The binder covers a largely hydrophobic surface of a bacterial PilZ domain-containing protein: an exposed strand near the N terminus, a neighboring patch of methionine, valine and leucine side chains, and a loop bordering that patch.

Target sequence: MPQRNDHRHFYRMMVNAEVKLMINDPEAARVLDGVCRDLSASGMAVEVDEPLEMGTLIRVRLESPDASVAPLDATAKVMRCSQENEDCYQLGLAFLELN

Starting minibinder, 94 residues: SAKIRLRIEYDPETGILNITLTVEVNGKVKRYKGEFNLKDPDVDKKEQKRHILWFLAQGKSVIEAVKEEDPGNEEAEEMLEEVKKLMKLVQKLQ

Structure prediction before any mutation:
């Protein structure tokens, strides 16, 4: 039985925001588009259409639909990946840095 | 053809700001919620301000989409102005 380590009490957001996951392959510039469903100070839940391996390090950009408001950038680690259906995966990401 | 509800609640004792936007189109409901502790001493205030503004930008975009699909929706226009006012207030924090 794991201890609950959730420190998301700073803030919590339920959203449906566009997110870009930049997977570290600089020669192939691989970008995976997704939708952020839940965001806190410690991490986020993202829906994507392909899986990522546990422990993968990625850069994340949370898009802003308002030009006067900057997007949010993060570096994160994939902590869970579960398949919801054939083309839908739920990722749990833990932030290493959130800018 | 769309129903919008915007709720902004601030509790000065706890410092917790709750913002909820609910949109119903053709019986389908989407909710956007943001909860922010403005009195948390461990939070970087510049980062918190950026995050609140980012959340409000999401809400503004949703309301703008409703206005585009339903130009006569007076509630959407009023809520858009409320979100814009809150964004201005947040930009002036700290």
């Amino acid at each position: 039985m794991p201890q609950r380590n959730d420190h998301r009490h700073f803030y919590r957001m339920m959203v449906n925001a566009e997110v870009k996951l930049m997977i570290n392959d600089p020669e192939a510039a691989r970008v995976l588009d997704g939708v952020c469903r839940d965001l806190s100070a410690s991490g986020m839940a993202v829906e994507v259409d392909e899986p990522l391996e546990m422990g993968t390090l990625i850069r994340v950009r949370l898009e802003s639909p308002d030009a006067s408001v900057a997007p949010l950038d993060a570096t994160a680690k994939v902590m869970r990946c579960s398949q919801e259906n054939e083309d839908c995966y739920q990722l749990g990401l833990a932030f290493l840095e959130l800018n | 053809s769309a129903k919008i509800r915007l709720r902004i609640e601030y509790d000065p004792e706890t410092g917790i700001l709750n913002i909820t936007l609910t949109v119903e189109v053709n019986g389908k409901v989407k909710r956007y919620k943001g909860e922010f502790n403005l009195k948390d001493p461990d939070v970087d205030k510049k980062e918190q301000k950026r995050h609140i503004l980012w959340f409000l930008a999401q809400g503004k975009s949703v309301i703008e989409a409703v206005k585009e699909e339903d130009p006569g929706n007076e509630e959407a226009e009023e809520m858009l102005e409320e979100v814009k006012k809150l964004m201005k207030l947040v930009q002036k924090l700290q």

All structures and binding outcomes here are computed predictions, not measurements.

In the starting model, the binder's third strand pairs with the target's strand, forming backbone hydrogen bonds from K33, E35 and N37 to target M14, R12 and F10, respectively. The binder's first helix lies across the patch and the loop. Each trial makes one or two changes to the binder and is compared with the baseline, the best design so far.

True or false: the N37D and Q58L variant is predicted to bind less tightly than the starting baseline. True, far less tightly, so neither change is kept. Binder N37 pairs with the backbone of target F10, while binder Q58 hydrogen-bonds to the backbone of target E63 and touches P65. The variant has no reliable bound pose, and this trial cannot separate the added charge from the lost hydrogen bond.

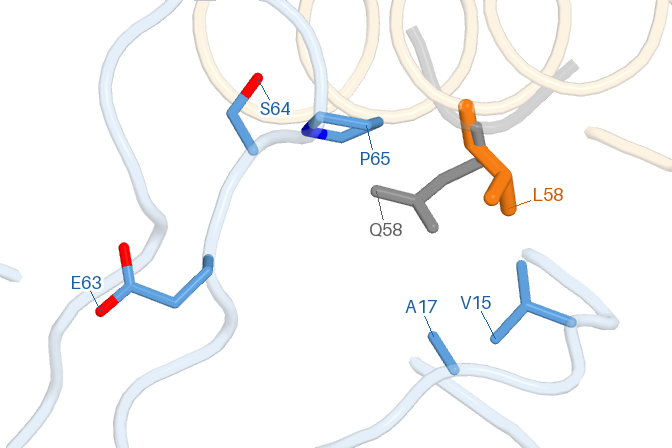
Q58L, with the old side chain in gray, the new one in orange, and target V15, A17, E63, S64 and P65 in blue. Each close-up shows one of several predicted models, with close polar atoms joined by dashes; the text follows the consensus of the predictions, so the two can differ.

What's the binding verdict on W54E? Unfavorable: predicted binding is much weaker, and W54 stays. The binder's tryptophan nestles among target M13, V15, A17, L39, L62, S64 and L72, and hydrogen-bonds to the backbone of L62 and E63. With glutamate, no convincing complex emerges, probably because a smaller, charged side chain cannot fill this greasy pocket and is costly to bury.

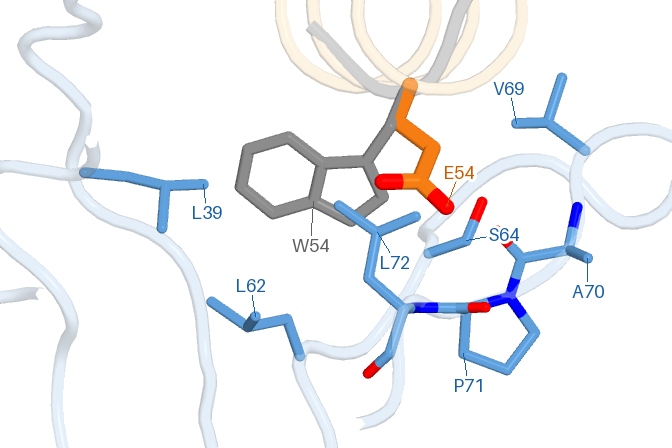
W54E, overlaid on the earlier pose, among target L39, L62, S64 and L72.

Do Q48L and M79A make the binder–target association less stable? No, it is predicted to become more stable, and both enter the baseline. On the first helix, Q48 has no steady partner, whereas L48 rests against target Y11. Position 79, on the second helix, makes no lasting target contact either way. The new hydrophobic contact plausibly helps, though neither change is tested alone. The gain comes even though binder R50 and Q58 lose their hydrogen bonds to the target and binder H51 loses touch with target L98.

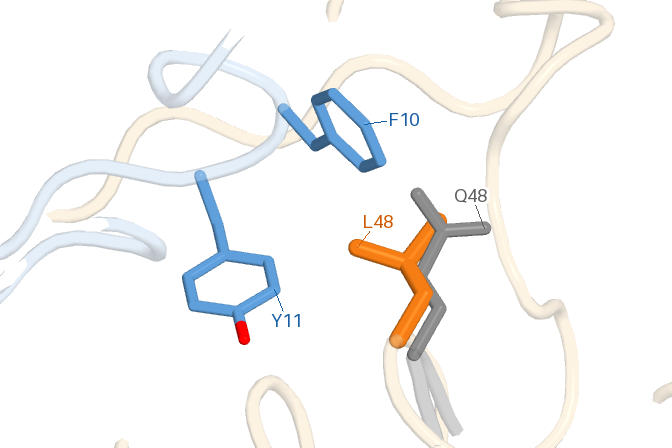
Q48L beside target F10 and Y11.

True or false: E35R with S61I is expected to bind less tightly than the baseline. True, by a wide margin, and both are dropped. Binder E35 pairs with the backbone of target R12, and binder S61 sits against target P65. The variant cannot be placed reliably. Arginine might repel target R12, or isoleucine might crowd the loop.

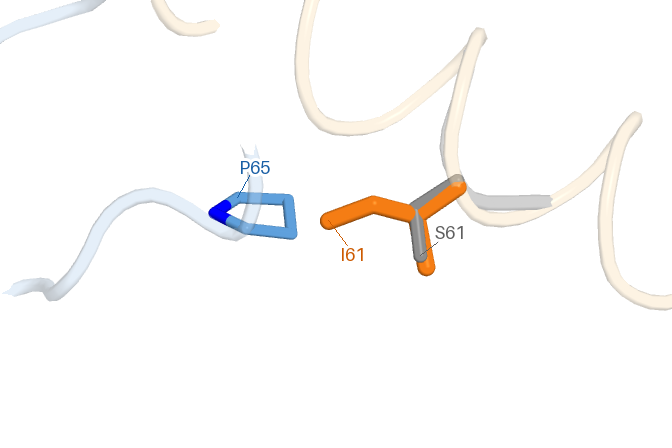
S61I, overlaid on the earlier pose, beside target P65.

What's the binding verdict on K33M with W54M? Unfavorable: modelled binding is weaker, and the baseline stands. Binder M33 preserves the lysine's backbone pairing and packing with target M14. Binder M54 still reaches target L62, S64 and L72 and adds packing against E63 and P71, but gives up M13, V15, A17 and the tryptophan's hydrogen bonds. An incompletely filled pocket is the likelier cause, though K33M may contribute.

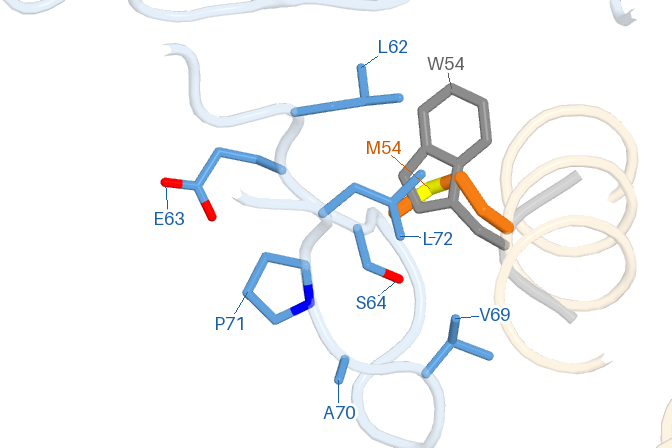
W54M among target L62, E63, S64, P71 and L72.

Does D42E make the association less stable? No, computed stability is about the same, and D42 is retained. In the binder loop after the third strand, D42 only grazes target F10, while the longer glutamate forms a salt bridge with target R8. Competition from water may leave that bridge with little net value.

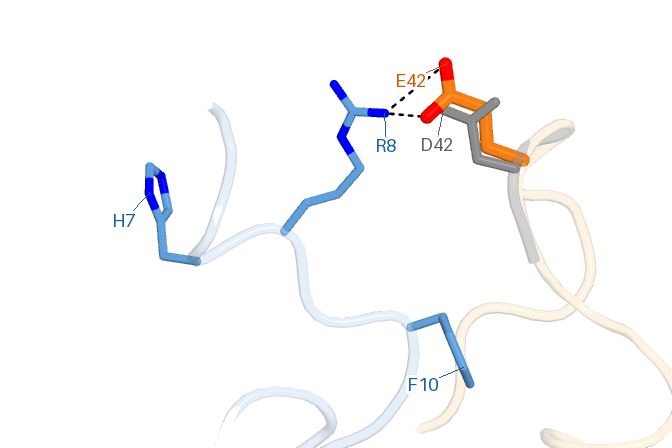
D42E near target H7, R8 and F10.

True or false: E35M with F55Y is predicted to loosen binding. True, greatly, so neither is adopted. Binder E35 pairs with target R12, and binder F55 presses against target M13 and V15. No dependable pose results. Tyrosine may push a hydroxyl into a nonpolar spot, while methionine removes a negative charge near target R12.

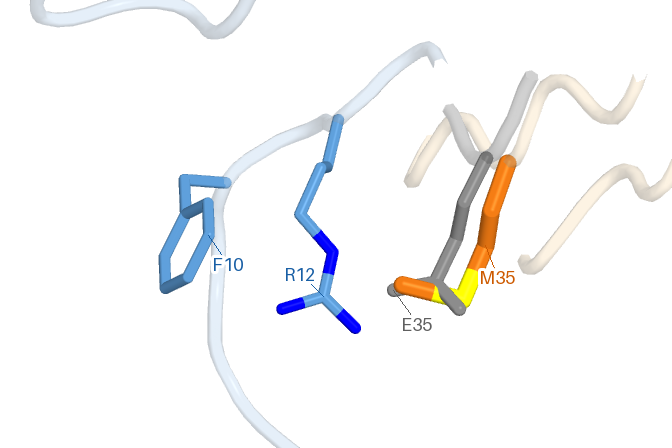
E35M beside target F10 and R12.

What's the binding verdict on D42K with L48S? Unfavorable: expected binding is far weaker, and both are discarded. Binder D42 skims target F10 and binder L48 leans on target Y11, but the variant's position is uncertain. Serine offers little hydrophobic surface, and lysine may be repelled by target R8. Either could matter.

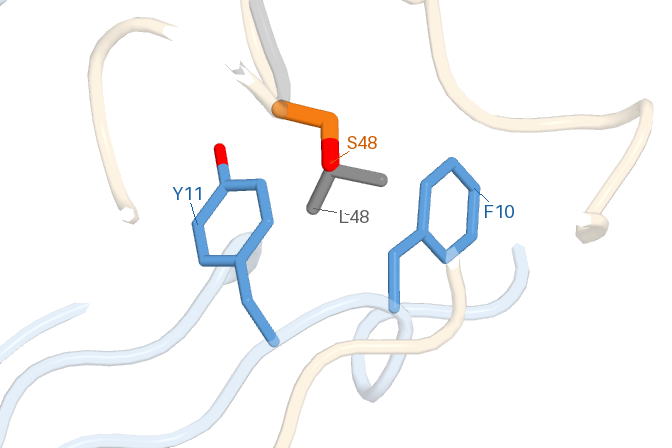
L48S, overlaid on the earlier pose, near target F10 and Y11.

Do E47Q and A57R make the association less stable? Yes, much less stable in the prediction, so the baseline holds. Binder E47 hydrogen-bonds to target Y11 and touches L98, while binder A57 fits against target P65 and V69. Without a trustworthy pose, one can only infer that arginine is too bulky there or that glutamine is a poorer partner for the tyrosine.

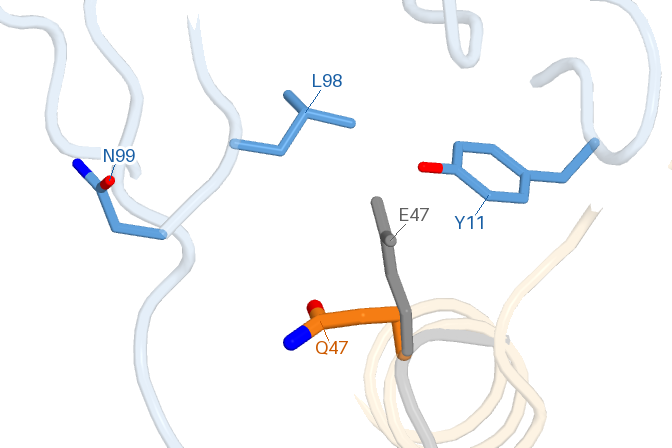
E47Q, overlaid on the earlier pose, near target Y11, L98 and N99.

True or false: the H51E variant is modelled as binding less tightly than the baseline. True, far less tightly, and H51 remains. This binder histidine lies among target Y11, M13 and L72, and replacing it leaves no credible complex. Glutamate probably sacrifices ring packing while bringing a charge into mostly nonpolar surroundings.

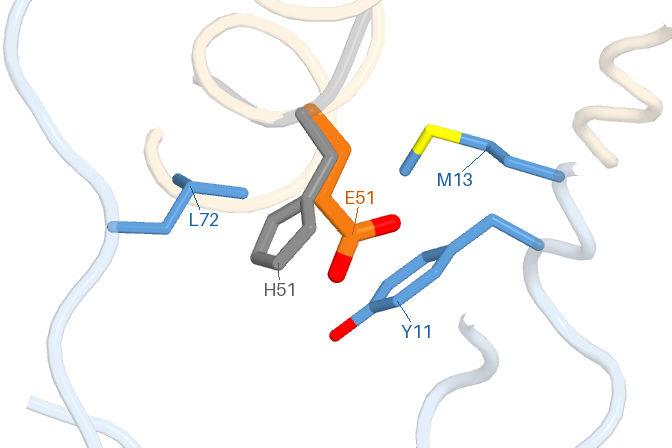
H51E, overlaid on the earlier pose, among target Y11, M13 and L72.

What's the binding verdict on R31F with Q58L? Favorable: predicted binding is stronger, and both are carried forward. On the third strand, R31 brushes target M14, and F31 only brushes M14 and N16. Leucine at binder position 58 trades target P65 for V15, plausibly extending the hydrophobic contact, although the changes are not isolated. Binder R50 also regains its hydrogen bond to target N99, while binder K33 loses its packing against target M14. Since Q58L is tolerated here, N37D becomes the main suspect in the first trial, albeit on a different baseline.

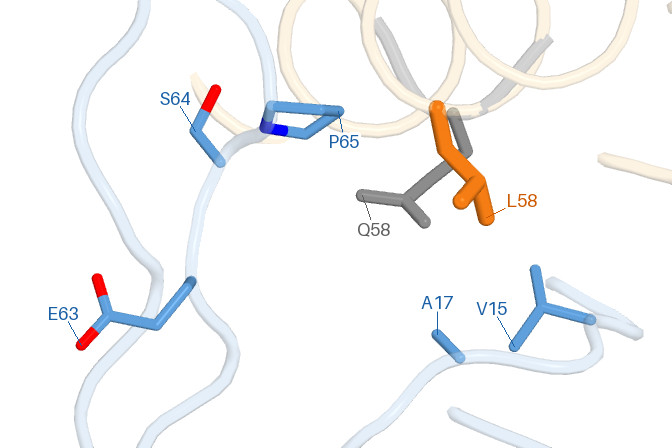
Q58L near target V15, A17 and P65.

Do F36N and P41N make the association less stable? Yes, computed stability falls sharply, and neither is kept. Binder F36 reaches from the third strand to target Y11 and M13, whereas binder P41 has no steady target partner. The variant finds no reliable pose, perhaps through lost aromatic packing, a floppier loop, or both.

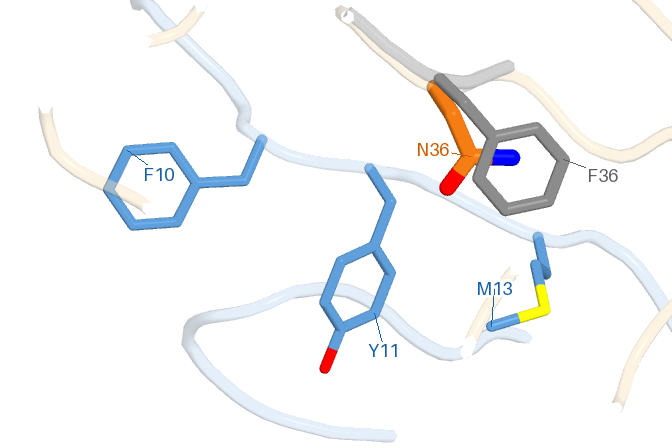
F36N, overlaid on the earlier pose, beside target F10, Y11 and M13.

True or false: E47T is expected to weaken binding. True, so E47 stays. In this baseline the glutamate has no persistent target contact, and threonine makes none either. Binder H51 gains contact with target L98 and binder D42 loses contact with target F10, but these shifts do not clearly explain the result. Threonine's poorer fit in helices is one possibility.

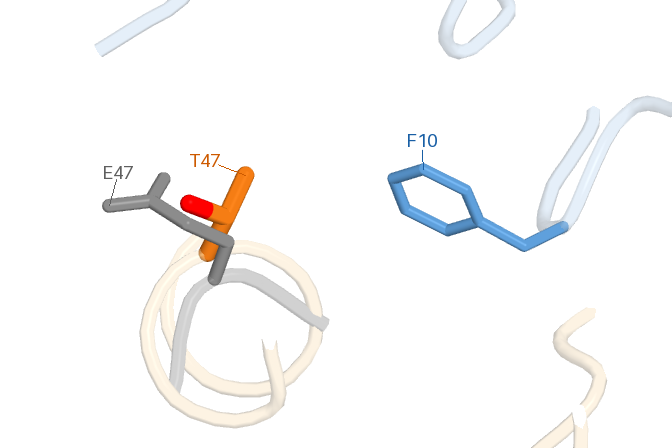
E47T with target F10.

What's the binding verdict on H51K? Unfavorable: modelled binding is much weaker, and the histidine is retained. Binder H51 now hydrogen-bonds to target Y11 as well as fitting against Y11, M13 and L72, while the lysine variant cannot be placed with confidence. With both charges faring badly, the site seems to favor a compact ring that can remain neutral.

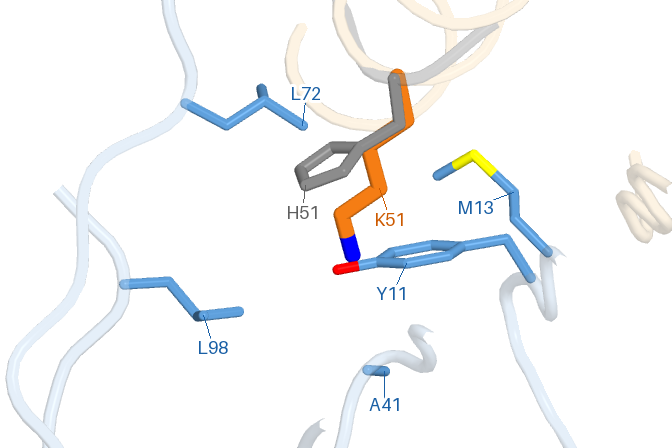
H51K, overlaid on the earlier pose, among target Y11, M13, L72 and L98.

Do T20G and V43A make the association less stable? No, predicted stability is roughly equal, and the baseline is unchanged. Position 20, on the binder's second strand, has no steady target contact before or after. In the binder's loop, alanine touches target F10 as valine does, and F10 gains binder L48 as a neighbor while losing D42. A smaller side chain apparently suffices at position 43.

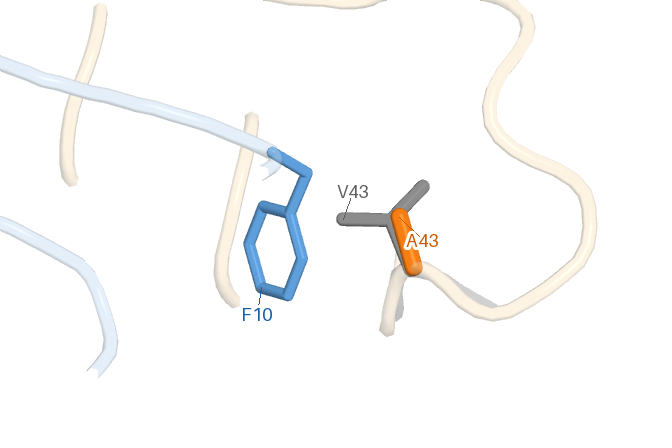
V43A beside target F10.

True or false: N37F with M87S is predicted to bind less tightly than the baseline. True, and both are set aside. Binder F37 keeps the backbone bond to target F10 and adds packing against F10 and Y11. On the second helix, S87 loses methionine's faint contact with target D66 and V69. Binder D42 and L48 also part from target F10 and Y11, and the salt bridge from binder K60 to target D66 breaks. Those losses may outweigh the new packing, whichever change causes them.

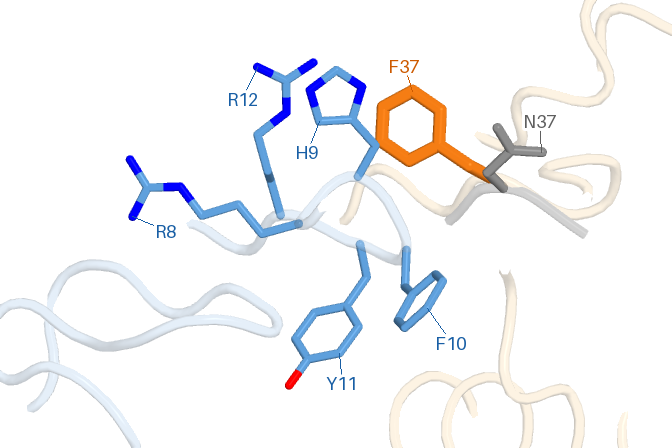
N37F near target F10, Y11 and R12.

What's the binding verdict on R50H with A57N? Unfavorable: computed binding is weaker, so neither is adopted. Binder R50 hydrogen-bonds to the backbone of target P71 and N99, whereas H50 bonds to that of A70 and touches A70 and L72. Binder N57 keeps alanine's contact with target V69, exchanges P65 for D66 and hydrogen-bonds to S64. Meanwhile binder D40 and D42 lose target F10, hinting that the new contacts shift the binder at a cost elsewhere.

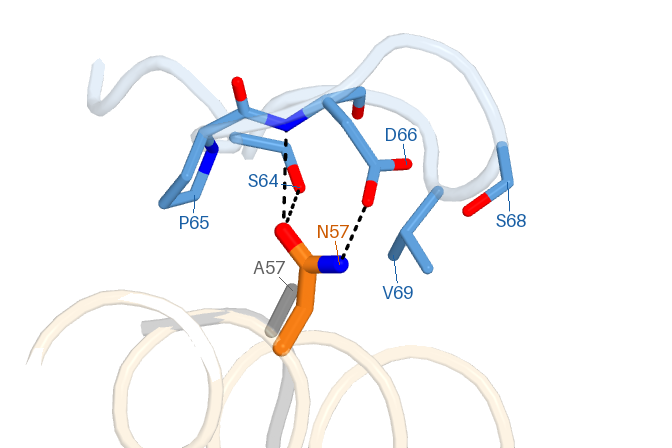
A57N beside target S64, P65, D66 and V69.

Does D40P make the association less stable? No, it is predicted to become more stable, and P40 joins the baseline. Both residues lie against target F10 from the binder's loop, and with proline present, binder E47 hydrogen-bonds to and rests against target Y11. Proline probably gives the aromatic ring a better nonpolar partner and may also steady the loop.

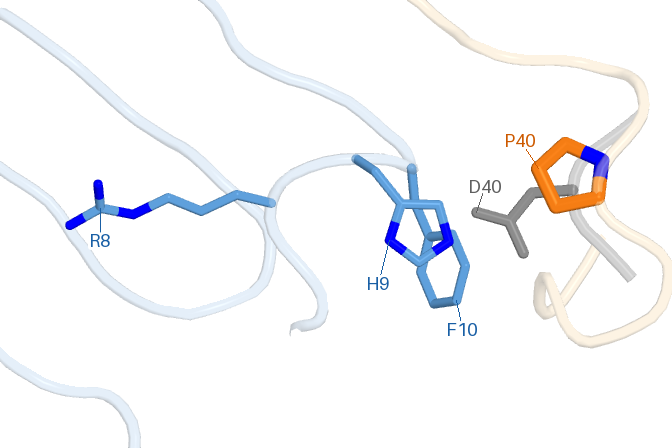
D40P near target R8, H9 and F10.

True or false: F31E with H51K is expected to bind less tightly than the baseline. True, far less tightly, and both are dropped. Binder F31 makes a backbone hydrogen bond to target N16, and binder H51 engages target Y11, M13 and L72. The variant has no dependable pose. H51K alone is very damaging on an earlier baseline and could account for this, leaving the effect of F31E unknown.

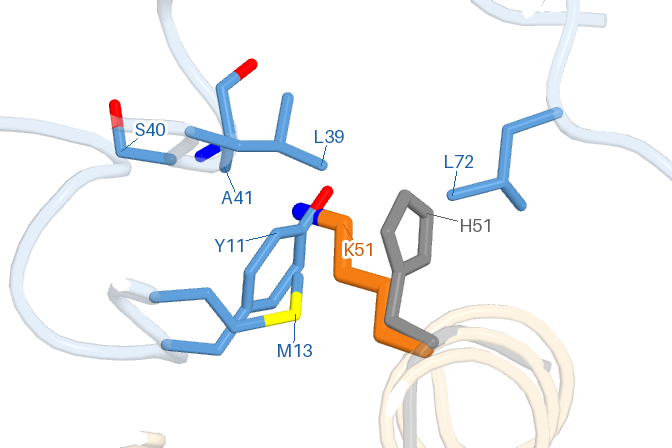
H51K, overlaid on the earlier pose, among target Y11, M13, L39 and L72.

The best design overall carries R31F, D40P, Q48L, Q58L and M79A. It has a confidently modelled interface and is predicted to bind far better than the starting design.

Final sequence: SAKIRLRIEYDPETGILNITLTVEVNGKVKFYKGEFNLKPPDVDKKELKRHILWFLALGKSVIEAVKEEDPGNEEAEEALEEVKKLMKLVQKLQ

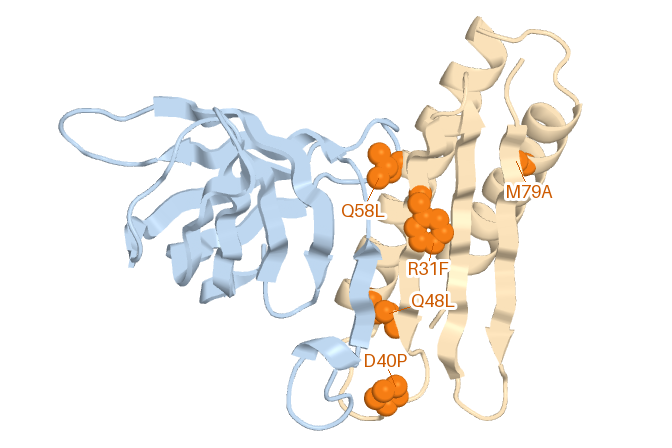
The final complex, with the target in pale blue, the binder in pale orange, and side chains that differ from the start as orange spheres.

Against this target, the predictions favor a binder strand that pairs through positions 33, 35 and 37 with target M14, R12 and F10, with aromatic Y32 covering target V15 and N16 and F36 covering target Y11 and M13. Alongside it, they favor a helix with tryptophan at 54 to fill the hydrophobic pocket and histidine at 51 against target Y11, M13 and L72. Proline at binder position 40 suits target F10, and glutamate is preferred to threonine at 47.

Less certainly, because the evidence comes from paired changes, they favor binder leucines at 48 and 58, phenylalanine at 55, and small residues at 57 and 61 facing the target's loop, where binder K60 pairs with target D66. They argue against glutamate or lysine at binder position 51, a smaller or charged replacement at 54, and polar substitutes for the hydrophobic residues around target Y11. Extra contacts at the rim, even a salt bridge, do not necessarily strengthen predicted binding.